# Fitting a Helical Minibinder to a DUF2591 Surface

The site considered here, on a DUF2591 domain-containing protein from Burkholderiaceae, poses a problem of mixed chemistry. Its strands present nonpolar side chains, while its loops carry aromatic rings, acidic groups and polar backbone atoms. A binder must cover the greasy surfaces without leaving the polar ones deprived of both water and a partner.

The target sequence is: MDAMSLKGAQLDYWVACAERQNGHAESDAIPTPPPAFSSDRALADAIIDREGIVVVLAVDAEFGNQYIAGAGPANAYGFPNASDGLWMGDGRLEAAMRCYVDRTFTPQRATD

The starting design, a 70-residue minibinder, is: MSSLRSTMKRMIIILRLIKRKAREKRNEEAVTIVEPLLEKLKEAYNKDYSDEEAREIVREVEKVVIELLQ

All structures and changes in binding described here are computational predictions, and none has been checked by experiment.

In the starting model, binder helix 1 supplies most of the interface. Its K9, I12 and I13, with Y45 from helix 2, gather around target F63, and binder R16 pairs with target D60 and E62. Binder R10 and I14 meet target M88, while binder L17, I18, K21 and L69 lie against target F79. Each variant is made from, and compared with, the working design, meaning the best design so far.

## 1. I12M and Y45N

With I12M in helix 1 and Y45N in helix 2, predicted binding is essentially unchanged. Methionine preserves the packing against target F63, whereas asparagine makes no lasting contact. Elsewhere, binder I13 reaches target D60 and binder R20 hydrogen-bonds to the backbone of target V59, possibly offsetting the lost ring. Neither mutation is kept.

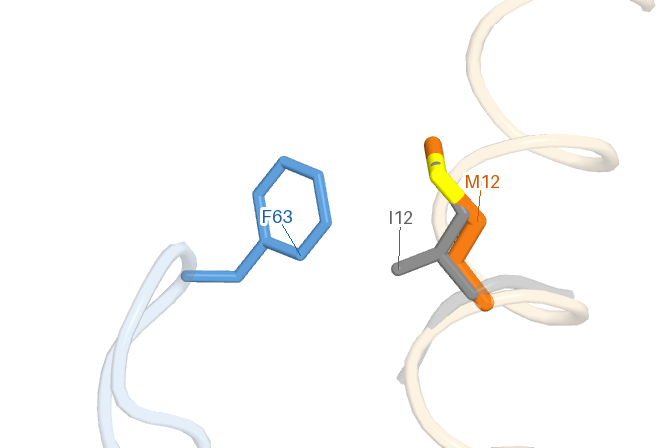
I12M beside target F63, with the old side chain gray, the new one orange and the target blue. Dashes in these pictures mark polar contacts in a single prediction; the description keeps to bonds found in a majority of the models.

## 2. I13L and L17I

The helix 1 mutations I13L and L17I weaken predicted binding. Originally, binder I13 touches target F63, Q66 and M88, and binder L17 touches target A58 and F79; the variant cannot be placed reliably. Since leucine and isoleucine are isomers, the position of the branch probably matters at one or both sites. The starting design stays.

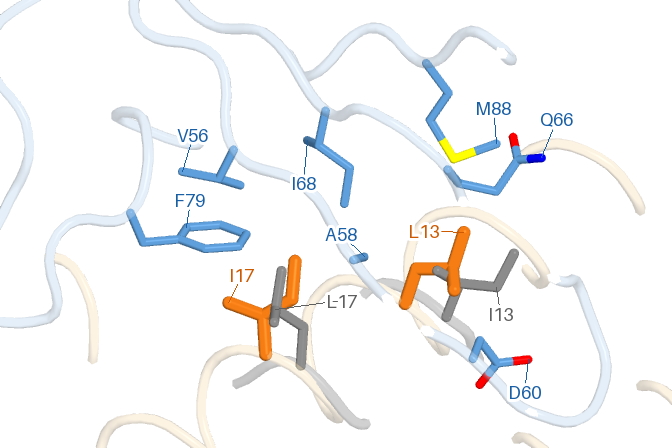
I13L and L17I among target V56, A58, D60, Q66, I68, F79 and M88.

## 3. I12Y and Q70M

Combining I12Y with Q70M at the binder's C-terminus gives weaker predicted binding. Beforehand, I12 rests on target F63 and Q70 only grazes target N75 and N81; afterwards, the bound arrangement is uncertain. Tyrosine may fit poorly beside F63, but its effect cannot be separated from the methionine's. Both are discarded.

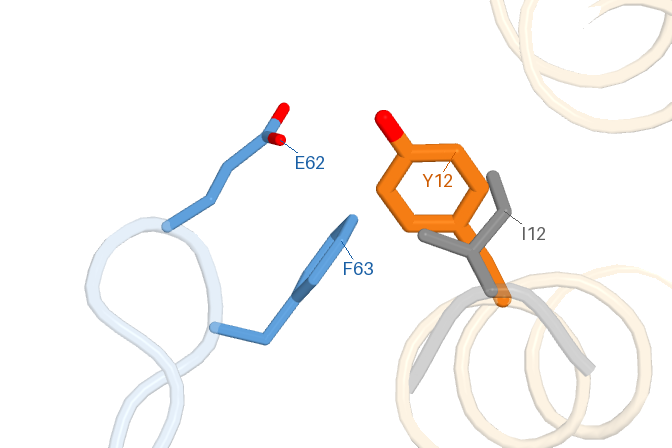
I12Y near target E62 and F63.

## 4. K9W and I14M

When helix 1 receives K9W and I14M, predicted binding is weaker, and the pair is dropped. Binder K9 originally lies against target F63, and binder I14 against the target strand residues L86 and M88. A bulky indole or a more flexible methionine could disturb this packing, but no dependable model of the complex emerges to show which.

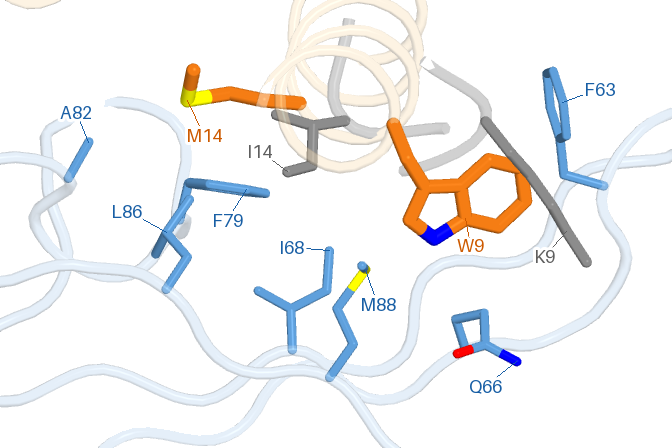
K9W and I14M with target F63, Q66, I68, F79, A82, L86 and M88.

## 5. K25S

K25S, near the end of helix 1, leaves predicted binding about the same. The lysine donates a hydrogen bond to the backbone of target A76, while the short serine merely brushes target Y77. That bond therefore seems to contribute little, perhaps because water can replace it. The working design retains lysine.

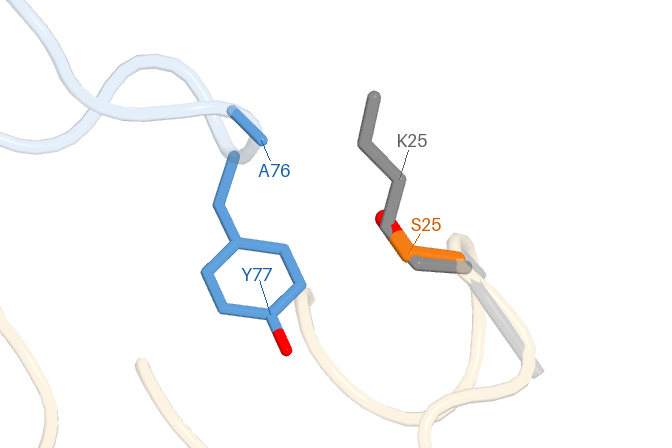
K25S beside target A76 and Y77.

## 6. R10S and L17F

Together, R10S and L17F make no appreciable difference to predicted binding. Serine gives up most of the arginine's contact with target M88, and phenylalanine meets target A58 and F79 as leucine does. Binder position 17 apparently accommodates a ring, although opposing effects could be cancelling. The variant is not adopted.

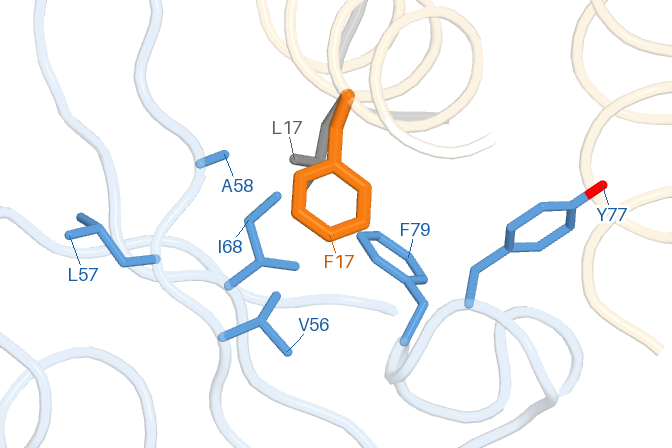
L17F among target V56, L57, A58, I68, Y77 and F79.

## 7. R16Q and A22E

R16Q and A22E, both in helix 1, weaken predicted binding and leave the binder without a well-defined placement. Neutral glutamine cannot reproduce the arginine's salt bridges to target D60 and E62, which is a plausible cause. However, glutamate also introduces a charge where binder A22 lightly touches target Y77. Neither mutation goes forward.

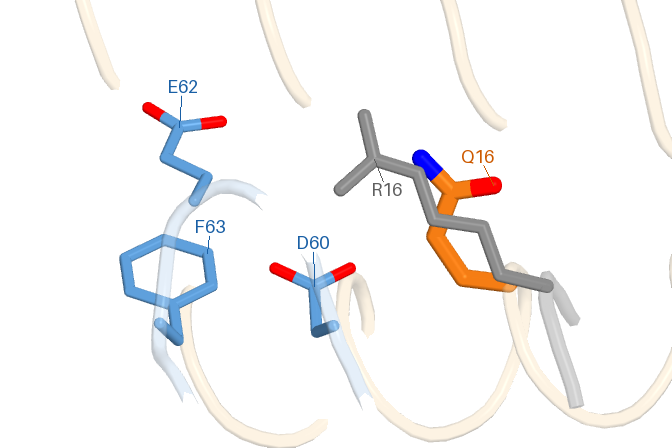
R16Q facing target D60, E62 and F63.

## 8. I12A

With I12A alone, predicted binding is weaker, so isoleucine stays. The original side chain packs against target F63, whereas the alanine variant yields no trustworthy complex. This single mutation suggests that binder position 12 needs more than a methyl group to cover the ring.

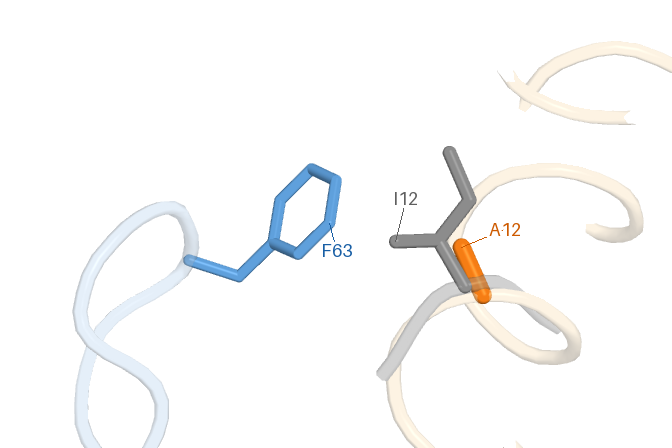
I12A beside target F63.

## 9. I18V and Q70S

I18V in helix 1 and Q70S at the C-terminus strengthen predicted binding. The smaller valine still meets target F79, and serine skims target N81, A82 and S83 instead of N75 and N81. The backbone of binder L69 also exchanges its hydrogen bond to target N75 for one to the backbone of target A82. The end of helix 3 may thus sit more comfortably, though neither mutation can be credited alone. Both enter the working design.

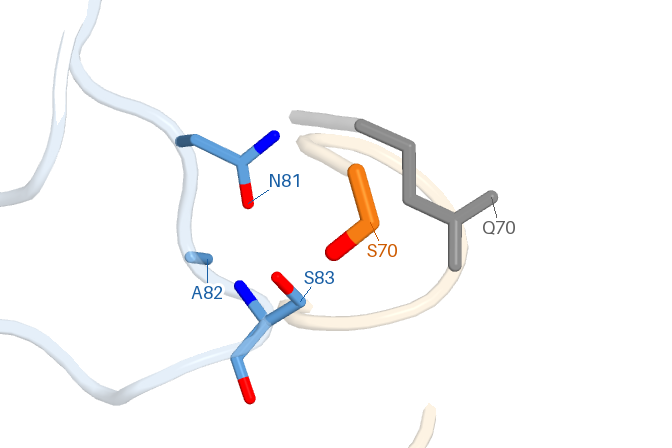
Q70S alongside target N81, A82 and S83.

## 10. R20K and K25L

After R20K and K25L in helix 1, predicted binding is stronger, and both are retained. Binder position 20 loses a marginal contact with target V59. At position 25, lysine by now both bonds to the backbone of target A76 and leans on target Y77; leucine keeps only the latter contact. A nonpolar side chain may suit that ring better, although R20K could also contribute.

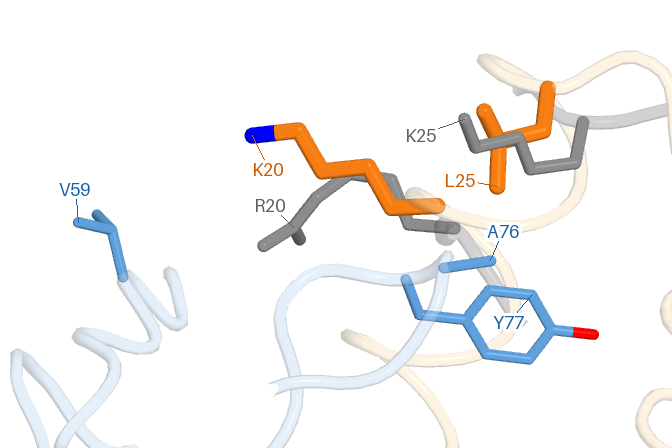
R20K and K25L with target V59, A76 and Y77.

## 11. N27M

N27M, in the loop after helix 1, leaves predicted binding roughly level. The asparagine's hydrogen bond to target Y77 gives way to methionine packing against the same residue. Tyrosine offers both a hydroxyl and a ring, and the two ways of engaging it may be of similar value. Asparagine remains.

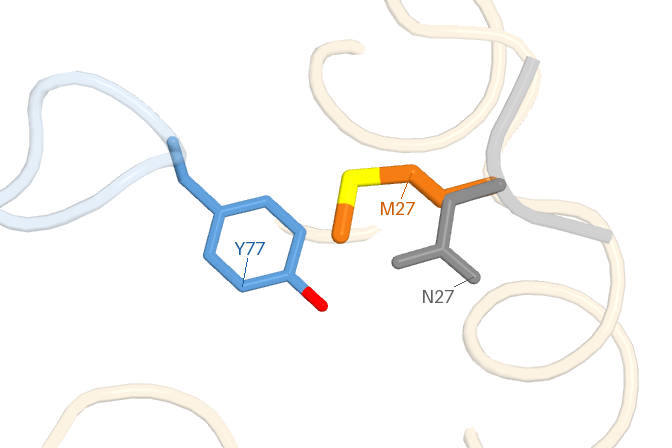
N27M beside target Y77.

## 12. L17A

The single mutation L17A makes predicted binding stronger and is carried forward. Leucine touches target A58 and F79, but alanine touches only F79, so the contacts alone do not explain the gain. Alanine favors helices and may let helix 1 settle more easily. Size is unlikely to be the whole explanation, since variant 6 tolerates phenylalanine here.

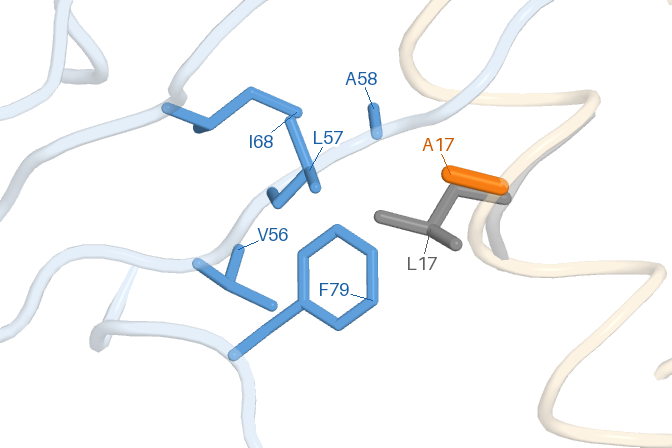
L17A among target V56, L57, A58, I68 and F79.

## 13. K9L and A17I

Introducing K9L and A17I weakens predicted binding. Leucine keeps the lysine's contact with target F63, and isoleucine adds target A58 and Q66 to F79. Binder R16 gains packing on target D60 and F63, but binder I12 and Y45 lose F63, and binder I66 loses target A82. Isoleucine, branched close to the backbone, may shift the helix, consistent with variant 2, although neither variant isolates it. The pair is rejected.

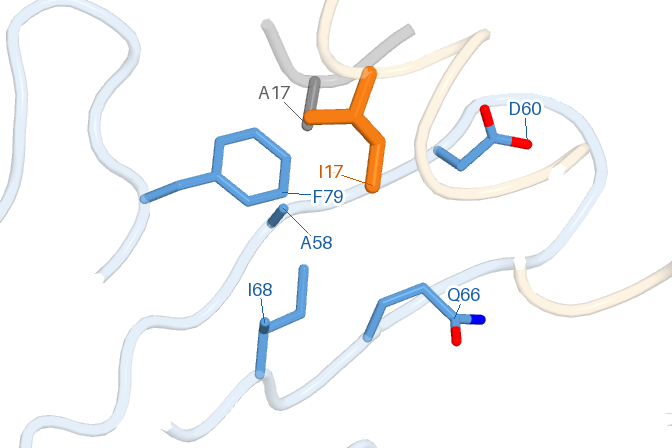
A17I among target A58, D60, Q66, I68 and F79.

## 14. R16K and L68F

With R16K in helix 1 and L68F in helix 3, predicted binding is far weaker. Lysine retains the salt bridges to target D60 and E62 and also packs against D60, while binder position 68 loses only a faint contact with target Y77. These changes hardly account for so large a loss. Arginine's broad guanidinium group may suit the acids better, or phenylalanine may disturb the binder's own packing. Neither is kept.

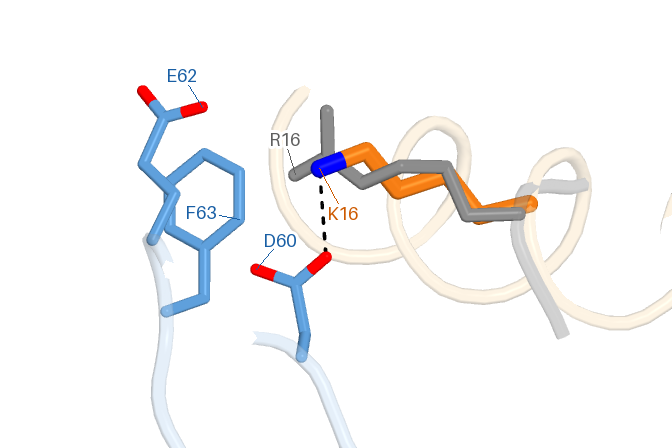
R16K facing target D60, E62 and F63.

## 15. I12V and I14V

I12V and I14V, each removing one carbon from helix 1, give weaker predicted binding. Binder V14 still reaches target L86, but V12 no longer holds target F63, and binder Y45 loses that ring too. Read with I12A, this points to insufficient reach at position 12, without excluding a cost at 14. Both isoleucines stay.

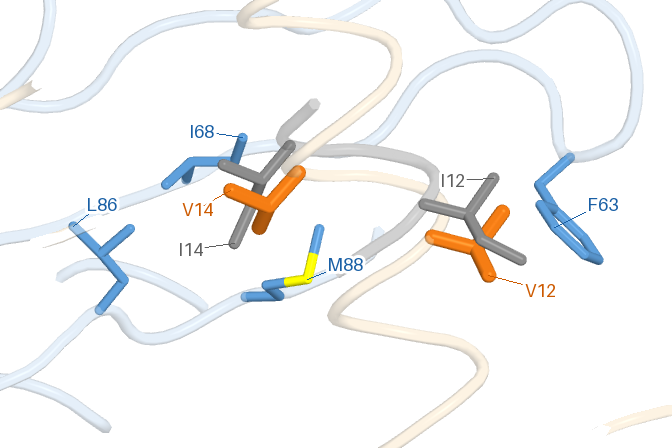
I12V and I14V with target F63, I68, L86 and M88.

## 16. K21A and N27D

K21A in helix 1 and N27D in the following loop strengthen predicted binding, and both are adopted. Alanine packs against target Y77 as lysine does, aspartate preserves the hydrogen bond to Y77, and binder L25 gains contact with target A76. Removing the long lysine may permit a closer fit, and a carboxylate may accept the tyrosine's hydrogen bond more readily, but their shares are unresolved.

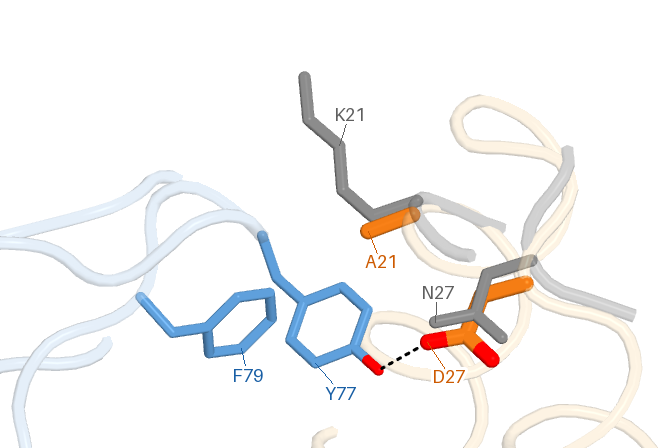
K21A and N27D near target Y77 and F79.

## The resulting design

The best design overall is variant 16, which carries L17A, I18V, R20K, K21A, K25L, N27D and Q70S. Its predicted binding is far stronger than that of the starting design, and its interface is modelled with confidence.

Its sequence is: MSSLRSTMKRMIIILRAVKKAARELRDEEAVTIVEPLLEKLKEAYNKDYSDEEAREIVREVEKVVIELLS

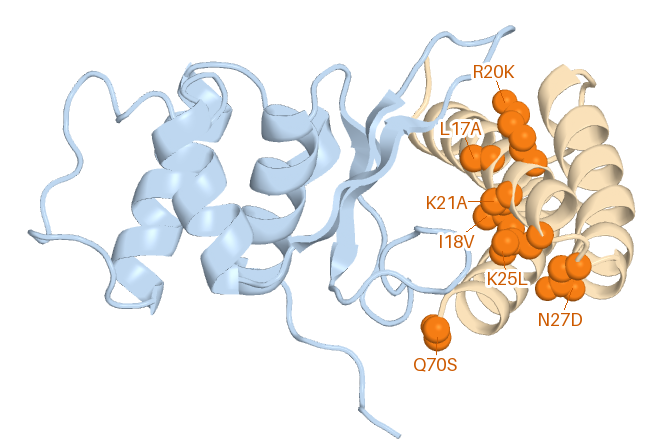
The final complex, with the target pale blue, the binder pale orange and side chains that differ from the start as orange spheres.

## What this target asks of a binder

Around target F63, L86 and M88, the predictions favor substantial aliphatic side chains, with isoleucine at binder positions 12, 13 and 14. The evidence is clearest at 12, where alanine alone is unfavorable and methionine is tolerated in a paired change. Opposite target D60 and E62, they favor arginine at binder position 16, although both of its replacements come with a second mutation.

Against target F79 and Y77, the favored binder surface is low and nonpolar, with alanine at 17 and 21 and valine at 18. Beside it sit leucine at 25 and a hydrogen-bond acceptor, aspartate, at 27. At the C-terminus, binder L69 packs against both rings and bonds through its backbone to target A82, while binder S70 hydrogen-bonds to target S83. Among the retained mutations, only L17A has an individually isolated benefit.

The predictions argue against shortening position 12 and, more tentatively, against tyrosine there, isoleucine at 17, or replacing R16 even with lysine. They favor a binder that keeps its reach around target F63 while presenting compact side chains to target Y77 and F79.